Q: The target is a DUF1795 domain-containing protein from Mucilaginibacter: MFNLFRKKQIPLITHQYKNLIIALPAHWQYESEGEDQEACFDPKSKSTLRFNIIGAIPPDGISEDENLKLLIADLPYATTVHGNLLAGPAYKESEDNGTKITLITWRLIKPEKTMAVITYAVLSAEKDSTSEKEILTLIRTSLLNAQLT

The starting minibinder is: MSRRSDPDDPIYRVYARFNKLRRLVVEIAEYRPSGFSWKILIRVIDTAKDEEEFEAIAELLEELIRRARER

A model of the two together, with the target as the first chain:
């Protein structure tokens, strides 16, 4: 029965970056990019998953509840396996010298502490391909099982 | 070579511009300017669609940070 619902079995490897713990495909490459962000990607693809960690503490004059609503930004959200909040995806179309790029962003939130901002960048012409749709499902599953400690 | 920070790569260039704006918003939050609306800032960042708009918004945010530092 369970095999009827599995599309692919891909070995995963767990990465830790600051207080983020996330499992991603073992055949992807994981690289630090400067001081404050990480990249993880299939080397056979131009598409790239990037993430960083920022503070989620409310600014002065903003309640904790109001700040959380701003971080969610009217996006769909769910509670993750480890009790964090996953907001997104948010889609943004942009371009660079005529090349159209789609940015797909999630926010993994540990209220009153930190937020991981996760962005998947893909050519807009490829975003609806079967392979990219499968990758988006995998990324969402990985984020639902990720942990901000 | 599997470097994804290639300055000629459109995927990296678009991400870098978007991430720059996000970092500027975080920096403004540290100064906590009175009368400032988080909701407006987040929406402004979400509306930028090309390099010209990204640069215009970045210049505005940098000026707001500069003025906040002078207080």
């Amino acid at each position: 029965m369970f095999n009827l619902f599995r599309k692919k079995q891909i070995p995963l490897i767990t990465h830790q970056y600051k207080n983020l713990i996330i499992a991603l495909p073992a055949h992807w490459q994981y690289e630090s990019e400067g001081e404050d962000q990480e990249a993880c990607f299939d080397p056979k693809s131009k598409s790239t998953l990037r993430f960083n960690i920022i503070g989620a503490i409310p600014p002065d004059g903003i309640s904790e509840d109001e700040n959380l609503k701003l971080l969610i930004a009217d996006l769909p959200y769910a509670t993750t396996v480890h009790g964090n909040l996953l907001a997104g995806p948010a889609y943004k179309e942009s371009e660079d010298n005529g090349t159209k790029i789609t940015l797909i962003t999630w926010r993994l939130i540990k209220p009153e502490k930190t937020m991981a901002v996760i962005t998947y960048a893909v050519l807009s012409a490829e975003k609806d391909s079967t392979s990219e749709k499968e990758i988006l499902t995998l990324i969402r599953t990985s984020l639902l099982n990720a942990q901000l400690t | 070579m599997s470097r994804r920070s290639d300055p000629d790569d459109p995927i990296y260039r678009v991400y870098a511009r978007f991430n720059k704006l996000r970092r500027l918003v975080v920096e403004i939050a540290e100064y906590r300017p009175s009368g400032f609306s988080w909701k407006i800032l987040i929406r402004v960042i979400d509306t930028a669609k090309d390099e010209e708009e990204f640069e215009a918004i970045a210049e505005l945010l940098e000026e707001l940070i500069r003025r906040a530092r002078e207080r």

A: All structures and binding effects discussed here are computed, not measured.

Q: The binder's Tyr15, in helix 1, hydrogen-bonds to target Gln37 and lies against Arg50 and Thr119. What does Tyr15 to Ala do?

A: Computed binding goes up, and this design becomes the reference. Ala15 touches only the target's Arg50, while the binder's Arg22 gains a hydrogen bond to target Thr119. Removing the bulky ring may let the helix settle against the target's strands.

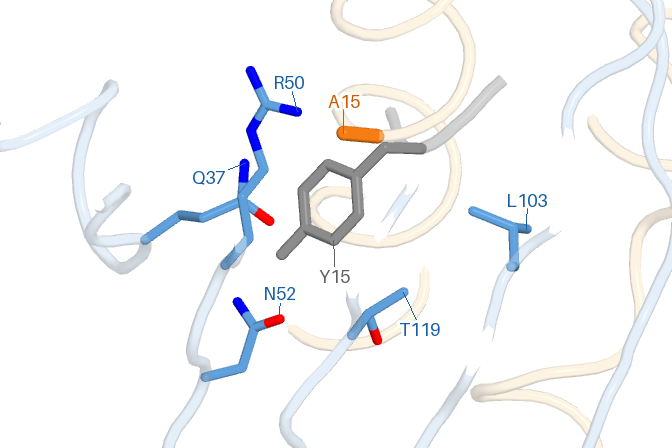
Binder Tyr15 (old side chain, gray) to Ala (new, orange), with target Gln37, Arg50 and Thr119 (blue). Dashes in these pictures mark polar contacts in a single prediction; some don't hold up in repeat predictions, and the text doesn't count them.

Q: Binder Asn19 touches target Gln37 and hydrogen-bonds to Asn52. What about Asn19 to Tyr?

A: It is predicted to bind far worse, so Asn19 stays. The binder adopts a different pose, with the tyrosine against target Pro59 and Leu70. The original polar site probably lacks room for a ring.

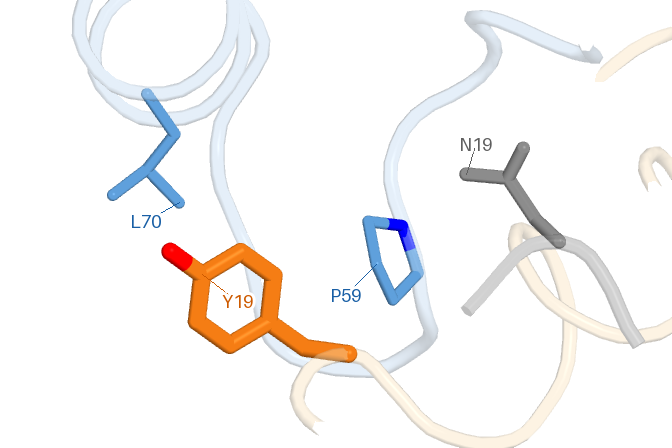
Binder Asn19 to Tyr near target Pro59 and Leu70, with the old binder overlaid on the new pose.

Q: Binder Val14 touches target Ile101 and Leu103, and binder Ala15 meets target Arg50. Trp38, in binder helix 2, lies along the target's Ala56–Ile62 loop and hydrogen-bonds to its Asn67. How do Val14 to Ala, Ala15 to Leu and Trp38 to Arg fare together?

A: Computed binding drops sharply, and none is kept. No reliable pose emerges. Lost nonpolar packing could contribute, but no single swap can be blamed.

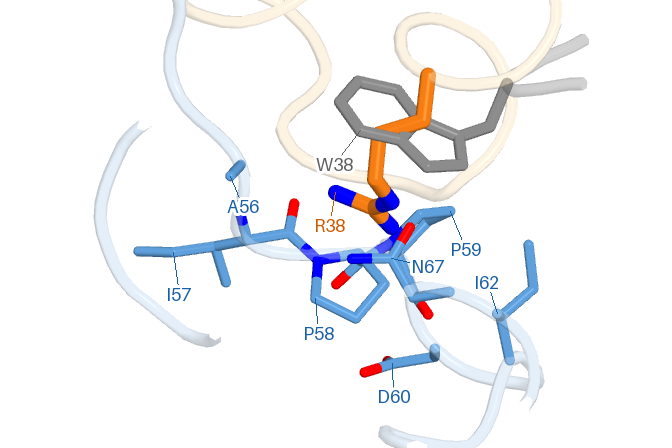
Binder Trp38 to Arg, overlaid on the reference pose, with target Pro58, Pro59 and Asn67.

Q: In the binder's loops, Arg4 touches target Phe41 and hydrogen-bonds to Thr48 and the Ser45 and Ser47 backbones. Binder Pro33 grazes target Pro59, and binder Asp46 pairs with target Arg107. What follows from Arg4 to Leu, Pro33 to Ala and Asp46 to Leu?

A: The design is predicted to bind much worse, and the reference stands. The binder cannot be placed with confidence. Leucine cannot supply those polar side-chain interactions, a plausible cause, though the swaps aren't separated.

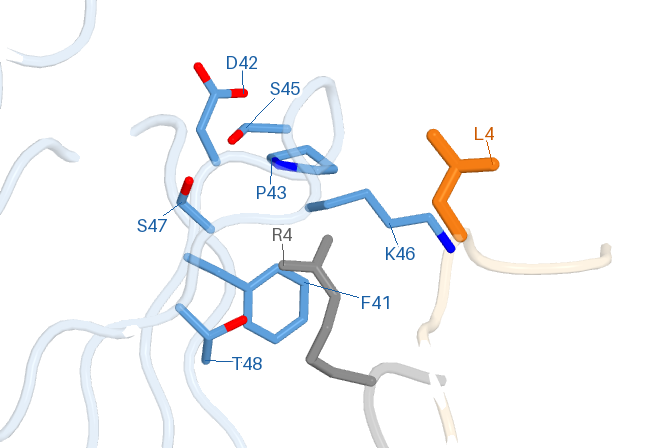
Binder Arg4 to Leu, overlaid on the reference pose, with target Phe41, Ser45, Ser47 and Thr48.

Q: What about the binder's Trp38 to Tyr alone, against that target loop and Asn67?

A: Computed binding goes down, so tryptophan stays. Tyrosine keeps most of the packing and the bond to target Asn67, even adding one to the target's Ala56 backbone. The contacts don't explain the loss; perhaps the larger ring system fits the loop better.

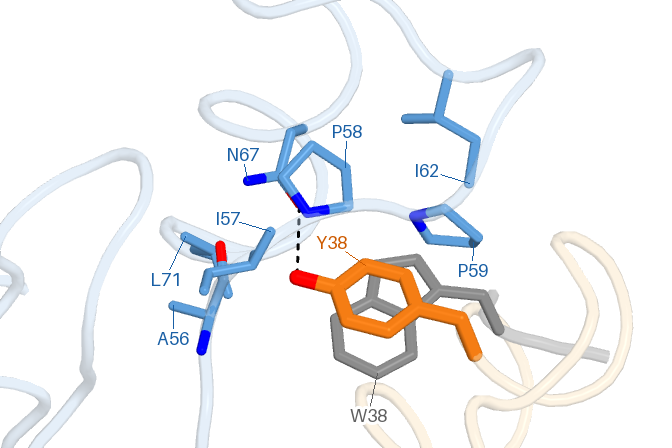
Binder Trp38 to Tyr, with target Ala56, Pro59, Ile62 and Asn67.

Q: Binder Arg22, in helix 1, hydrogen-bonds to target Asn52 and Thr119 and rests on Ile54 and Val117. How does Arg22 to His do?

A: It is predicted to bind worse and is dropped. Histidine retains only the contact with target Val117, probably being too short to reach the hydrogen-bond partners.

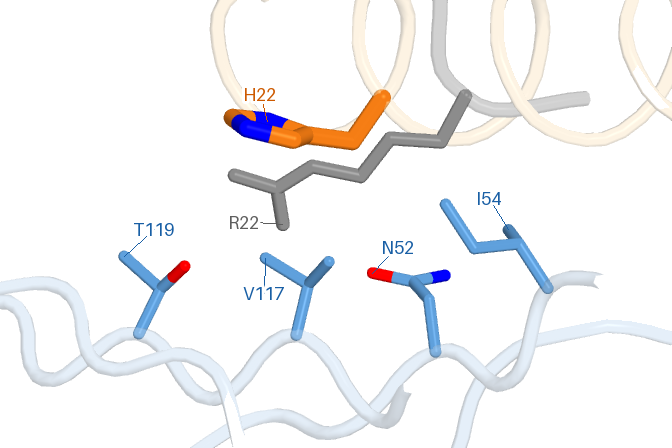
Binder Arg22 to His, with target Asn52, Ile54, Val117 and Thr119.

Q: Its binder neighbor Arg23 forms a salt bridge with target Asp36. And Arg23 to Tyr?

A: Computed binding falls steeply, so Arg23 remains. The pose is uncertain, but a neutral ring cannot replace the charge pair, which may account for the fall.

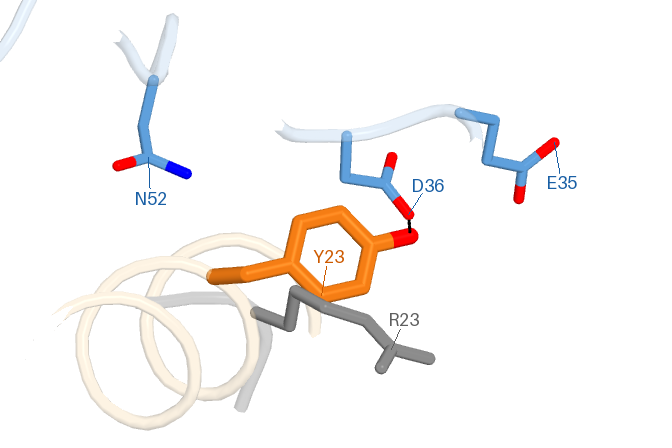
Binder Arg23 to Tyr, with target Glu35, Asp36 and Asn52.

Q: Binder Tyr12, early in helix 1, only brushes target Glu33 and Arg50. What happens with Tyr12 to Leu?

A: Far worse binding is predicted, and the reference holds. Leucine still grazes target Arg50, so local contacts explain little. The binder's Arg4, however, loses target Phe41, Ser45 and Ser47 as binder Arg3 moves in. Tyrosine may help position that loop.

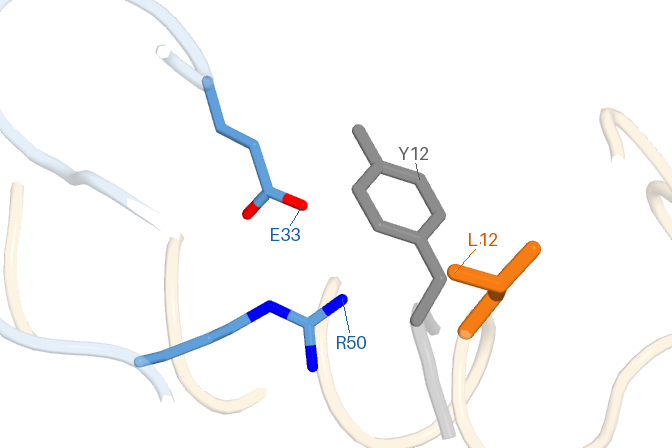
Binder Tyr12 to Leu, with target Glu33 and Arg50.

Q: Binder Ala29, late in helix 1, has no lasting target contact. What happens with Ala29 to Gln?

A: This design is predicted to bind better and becomes the reference. Glutamine rests against target Gly55 and hydrogen-bonds to its backbone. A longer polar side chain apparently spans a gap that alanine cannot.

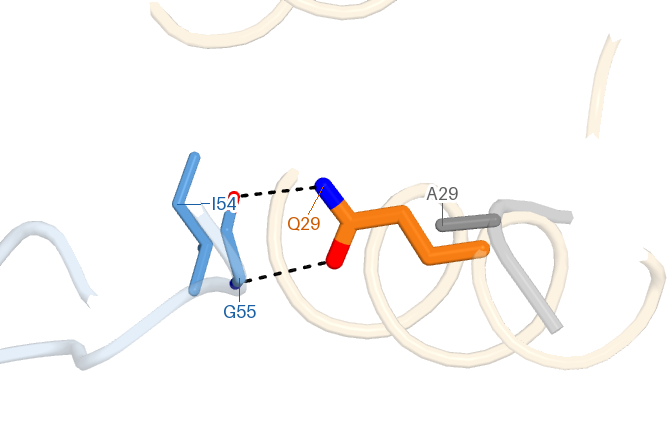
Binder Ala29 to Gln, with target Ile54 and Gly55.

Q: Binder Arg22 bonds to target Asn52 and Thr119, binder Trp38 covers the target loop, and the binder's loop residue Thr47 skims target Lys92. What about Arg22 to Val, Trp38 to Ile and Thr47 to Ser?

A: Computed binding goes far down, and the set is discarded. On the target, valine touches only Asn52, isoleucine only Leu71, and serine nothing consistently. Lost hydrogen bonds and loop packing probably both matter.

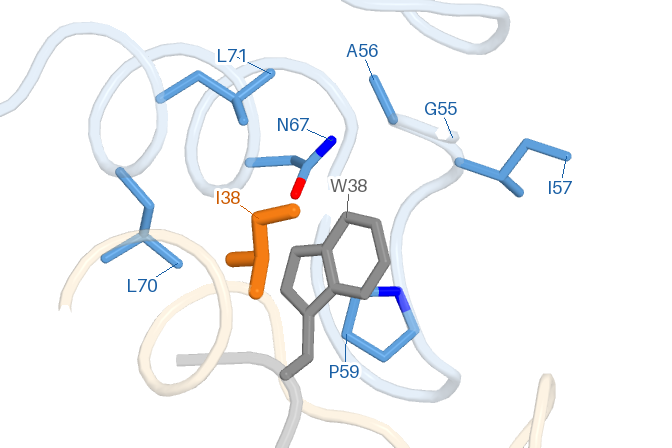
Binder Trp38 to Ile, with target Pro59, Asn67 and Leu71.

Q: Suppose the binder takes Tyr12 to Asn, Gln29 to Leu and Trp38 to Ile, changing its contacts with the target's Arg50, Gly55 and loop, respectively?

A: It is predicted to bind far worse, leaving the reference unchanged. Asparagine hydrogen-bonds to target Arg50, but leucine loses target Gly55 and isoleucine merely grazes target Leu70. The losses seem to outweigh the new bond.

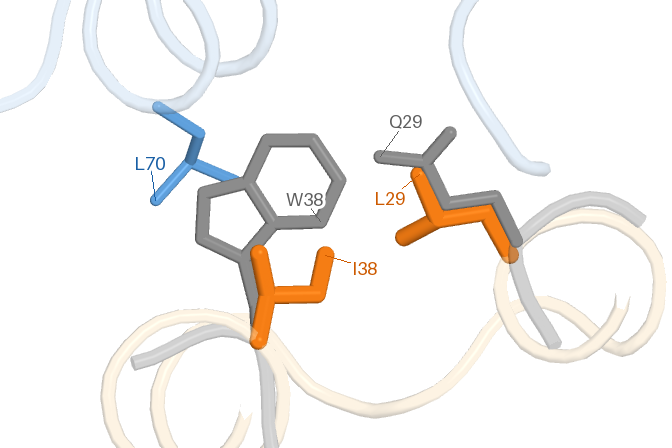
Binder Trp38 to Ile and Gln29 to Leu, with target Leu70 and the old binder overlaid on the new pose.

Q: What does the binder's Arg22 to Leu do alone, beside target Asn52, Val117 and Thr119?

A: Computed binding drops a long way, so arginine stays. Leucine still touches target Asn52 and Val117 but makes no hydrogen bonds there. As with histidine and valine, packing alone appears insufficient.

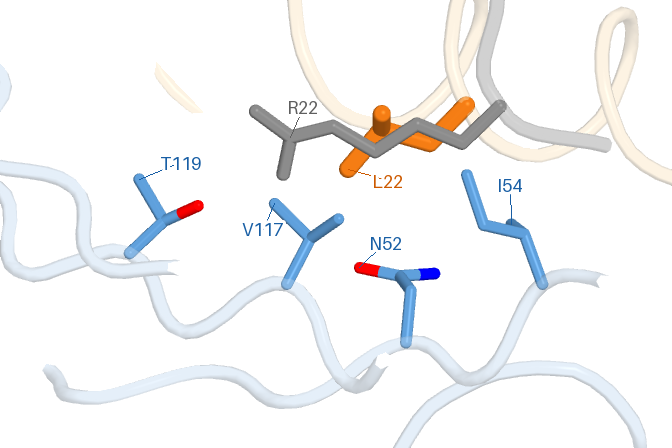
Binder Arg22 to Leu, with target Asn52, Val117 and Thr119.

Q: In helix 1, binder Ile11 nestles among target Lys46, Ile101, Val122 and Leu123, and binder Arg13 pairs with target Asp96. What about Ile11 to Trp and Arg13 to Tyr, plus Trp38 to Ile facing the target loop?

A: The prediction is much worse binding, and none carries forward. Without a dependable pose, crowding, a lost salt bridge and lost loop packing are only possibilities.

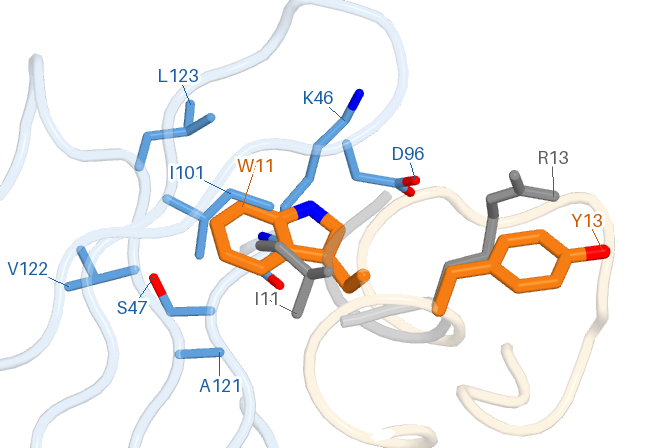
Binder Ile11 to Trp and Arg13 to Tyr, with target Asp96, Ile101 and Leu123.

Q: Binder Tyr31, ending helix 1, makes no persistent target contact. And Tyr31 to His?

A: Computed binding is about the same, and the reference keeps tyrosine. Histidine doesn't engage the target either, which probably explains the tolerance.

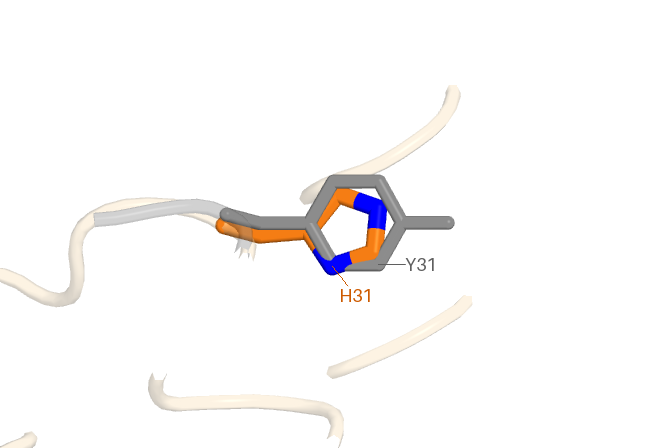
Binder Tyr31 to His, with no target residue close enough to draw.

Q: How about the binder's Ile11 to Pro, in the patch around target Ile101 and Leu123?

A: That design is predicted to bind far worse, so Ile11 stays. No trustworthy pose results. Proline offers less nonpolar reach and may distort the start of the helix.

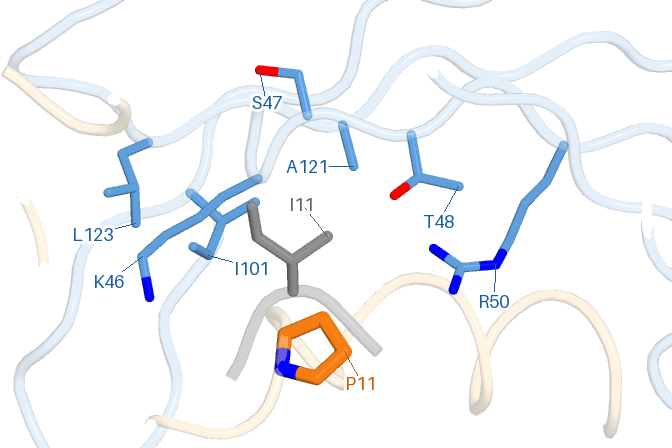
Binder Ile11 to Pro, overlaid on the reference pose, with target Lys46, Ile101 and Leu123.

Q: Binder Phe18, in helix 1, touches target Leu103; binder Phe36, in helix 2, has no regular target partner; and binder Thr47 skims target Lys92. What do Phe18 to Leu, Phe36 to Glu and Thr47 to Ser do?

A: Computed binding goes up, making this the reference. The new residues keep much the same contacts, so the cause is unclear and no swap takes individual credit. Nearby, binder Val14 and Ala48 gain contacts with target Ser94, and binder Lys49 shifts its backbone hydrogen bond to target Glu95, perhaps improving the fit along that strand.

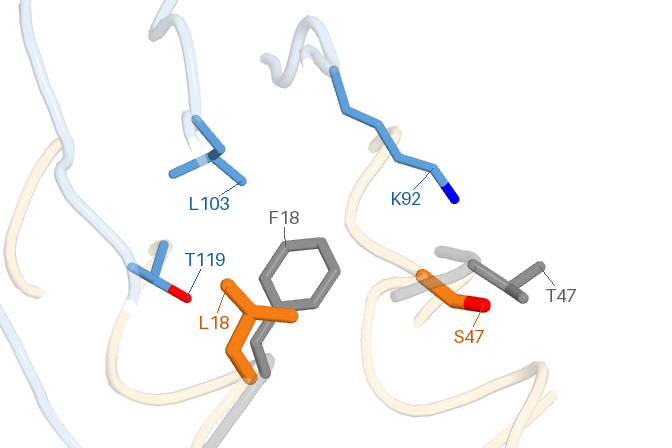
Binder Phe18 to Leu and Thr47 to Ser, with target Lys92, Leu103 and Thr119.

Q: Which design is best overall?

A: This reference, predicted to bind far better than the start. It carries Tyr15 to Ala, Phe18 to Leu, Ala29 to Gln, Phe36 to Glu and Thr47 to Ser: MSRRSDPDDPIYRVAARLNKLRRLVVEIQEYRPSGESWKILIRVIDSAKDEEEFEAIAELLEELIRRARER

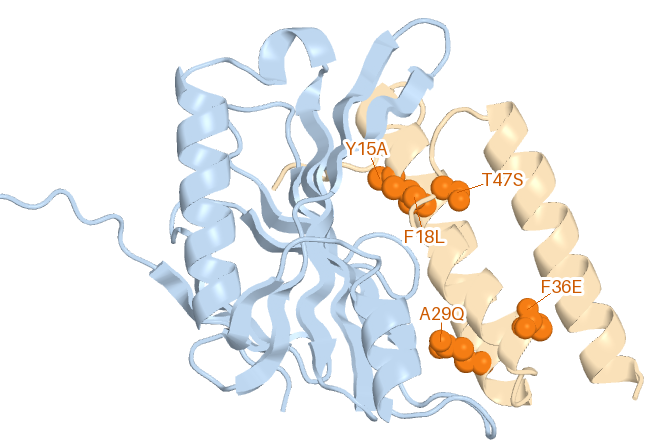
The final complex, with the target pale blue, the binder pale orange and changed side chains as orange spheres.

Q: What does this target want from a binder?

A: Along binder helix 1, the predictions favor a small Ala15 and well-matched polar side chains: Asn19 for target Asn52, Arg22 for target Asn52 and Thr119, Arg23 for target Asp36, and Gln29 for the target's Gly55 backbone. They also favor the binder's nonpolar Ile11 against target Ile101 and Leu123, its broad Trp38 along the target's Ala56–Ile62 loop, and its Tyr12 despite scant contact. The binder's charged Arg4, Arg13 and Asp46 look useful, though that evidence comes only from combined swaps. The predictions disfavor bulky rings at binder positions 15 and 19, proline at 11, shorter side chains at 22, a neutral ring at 23 and smaller replacements at 38.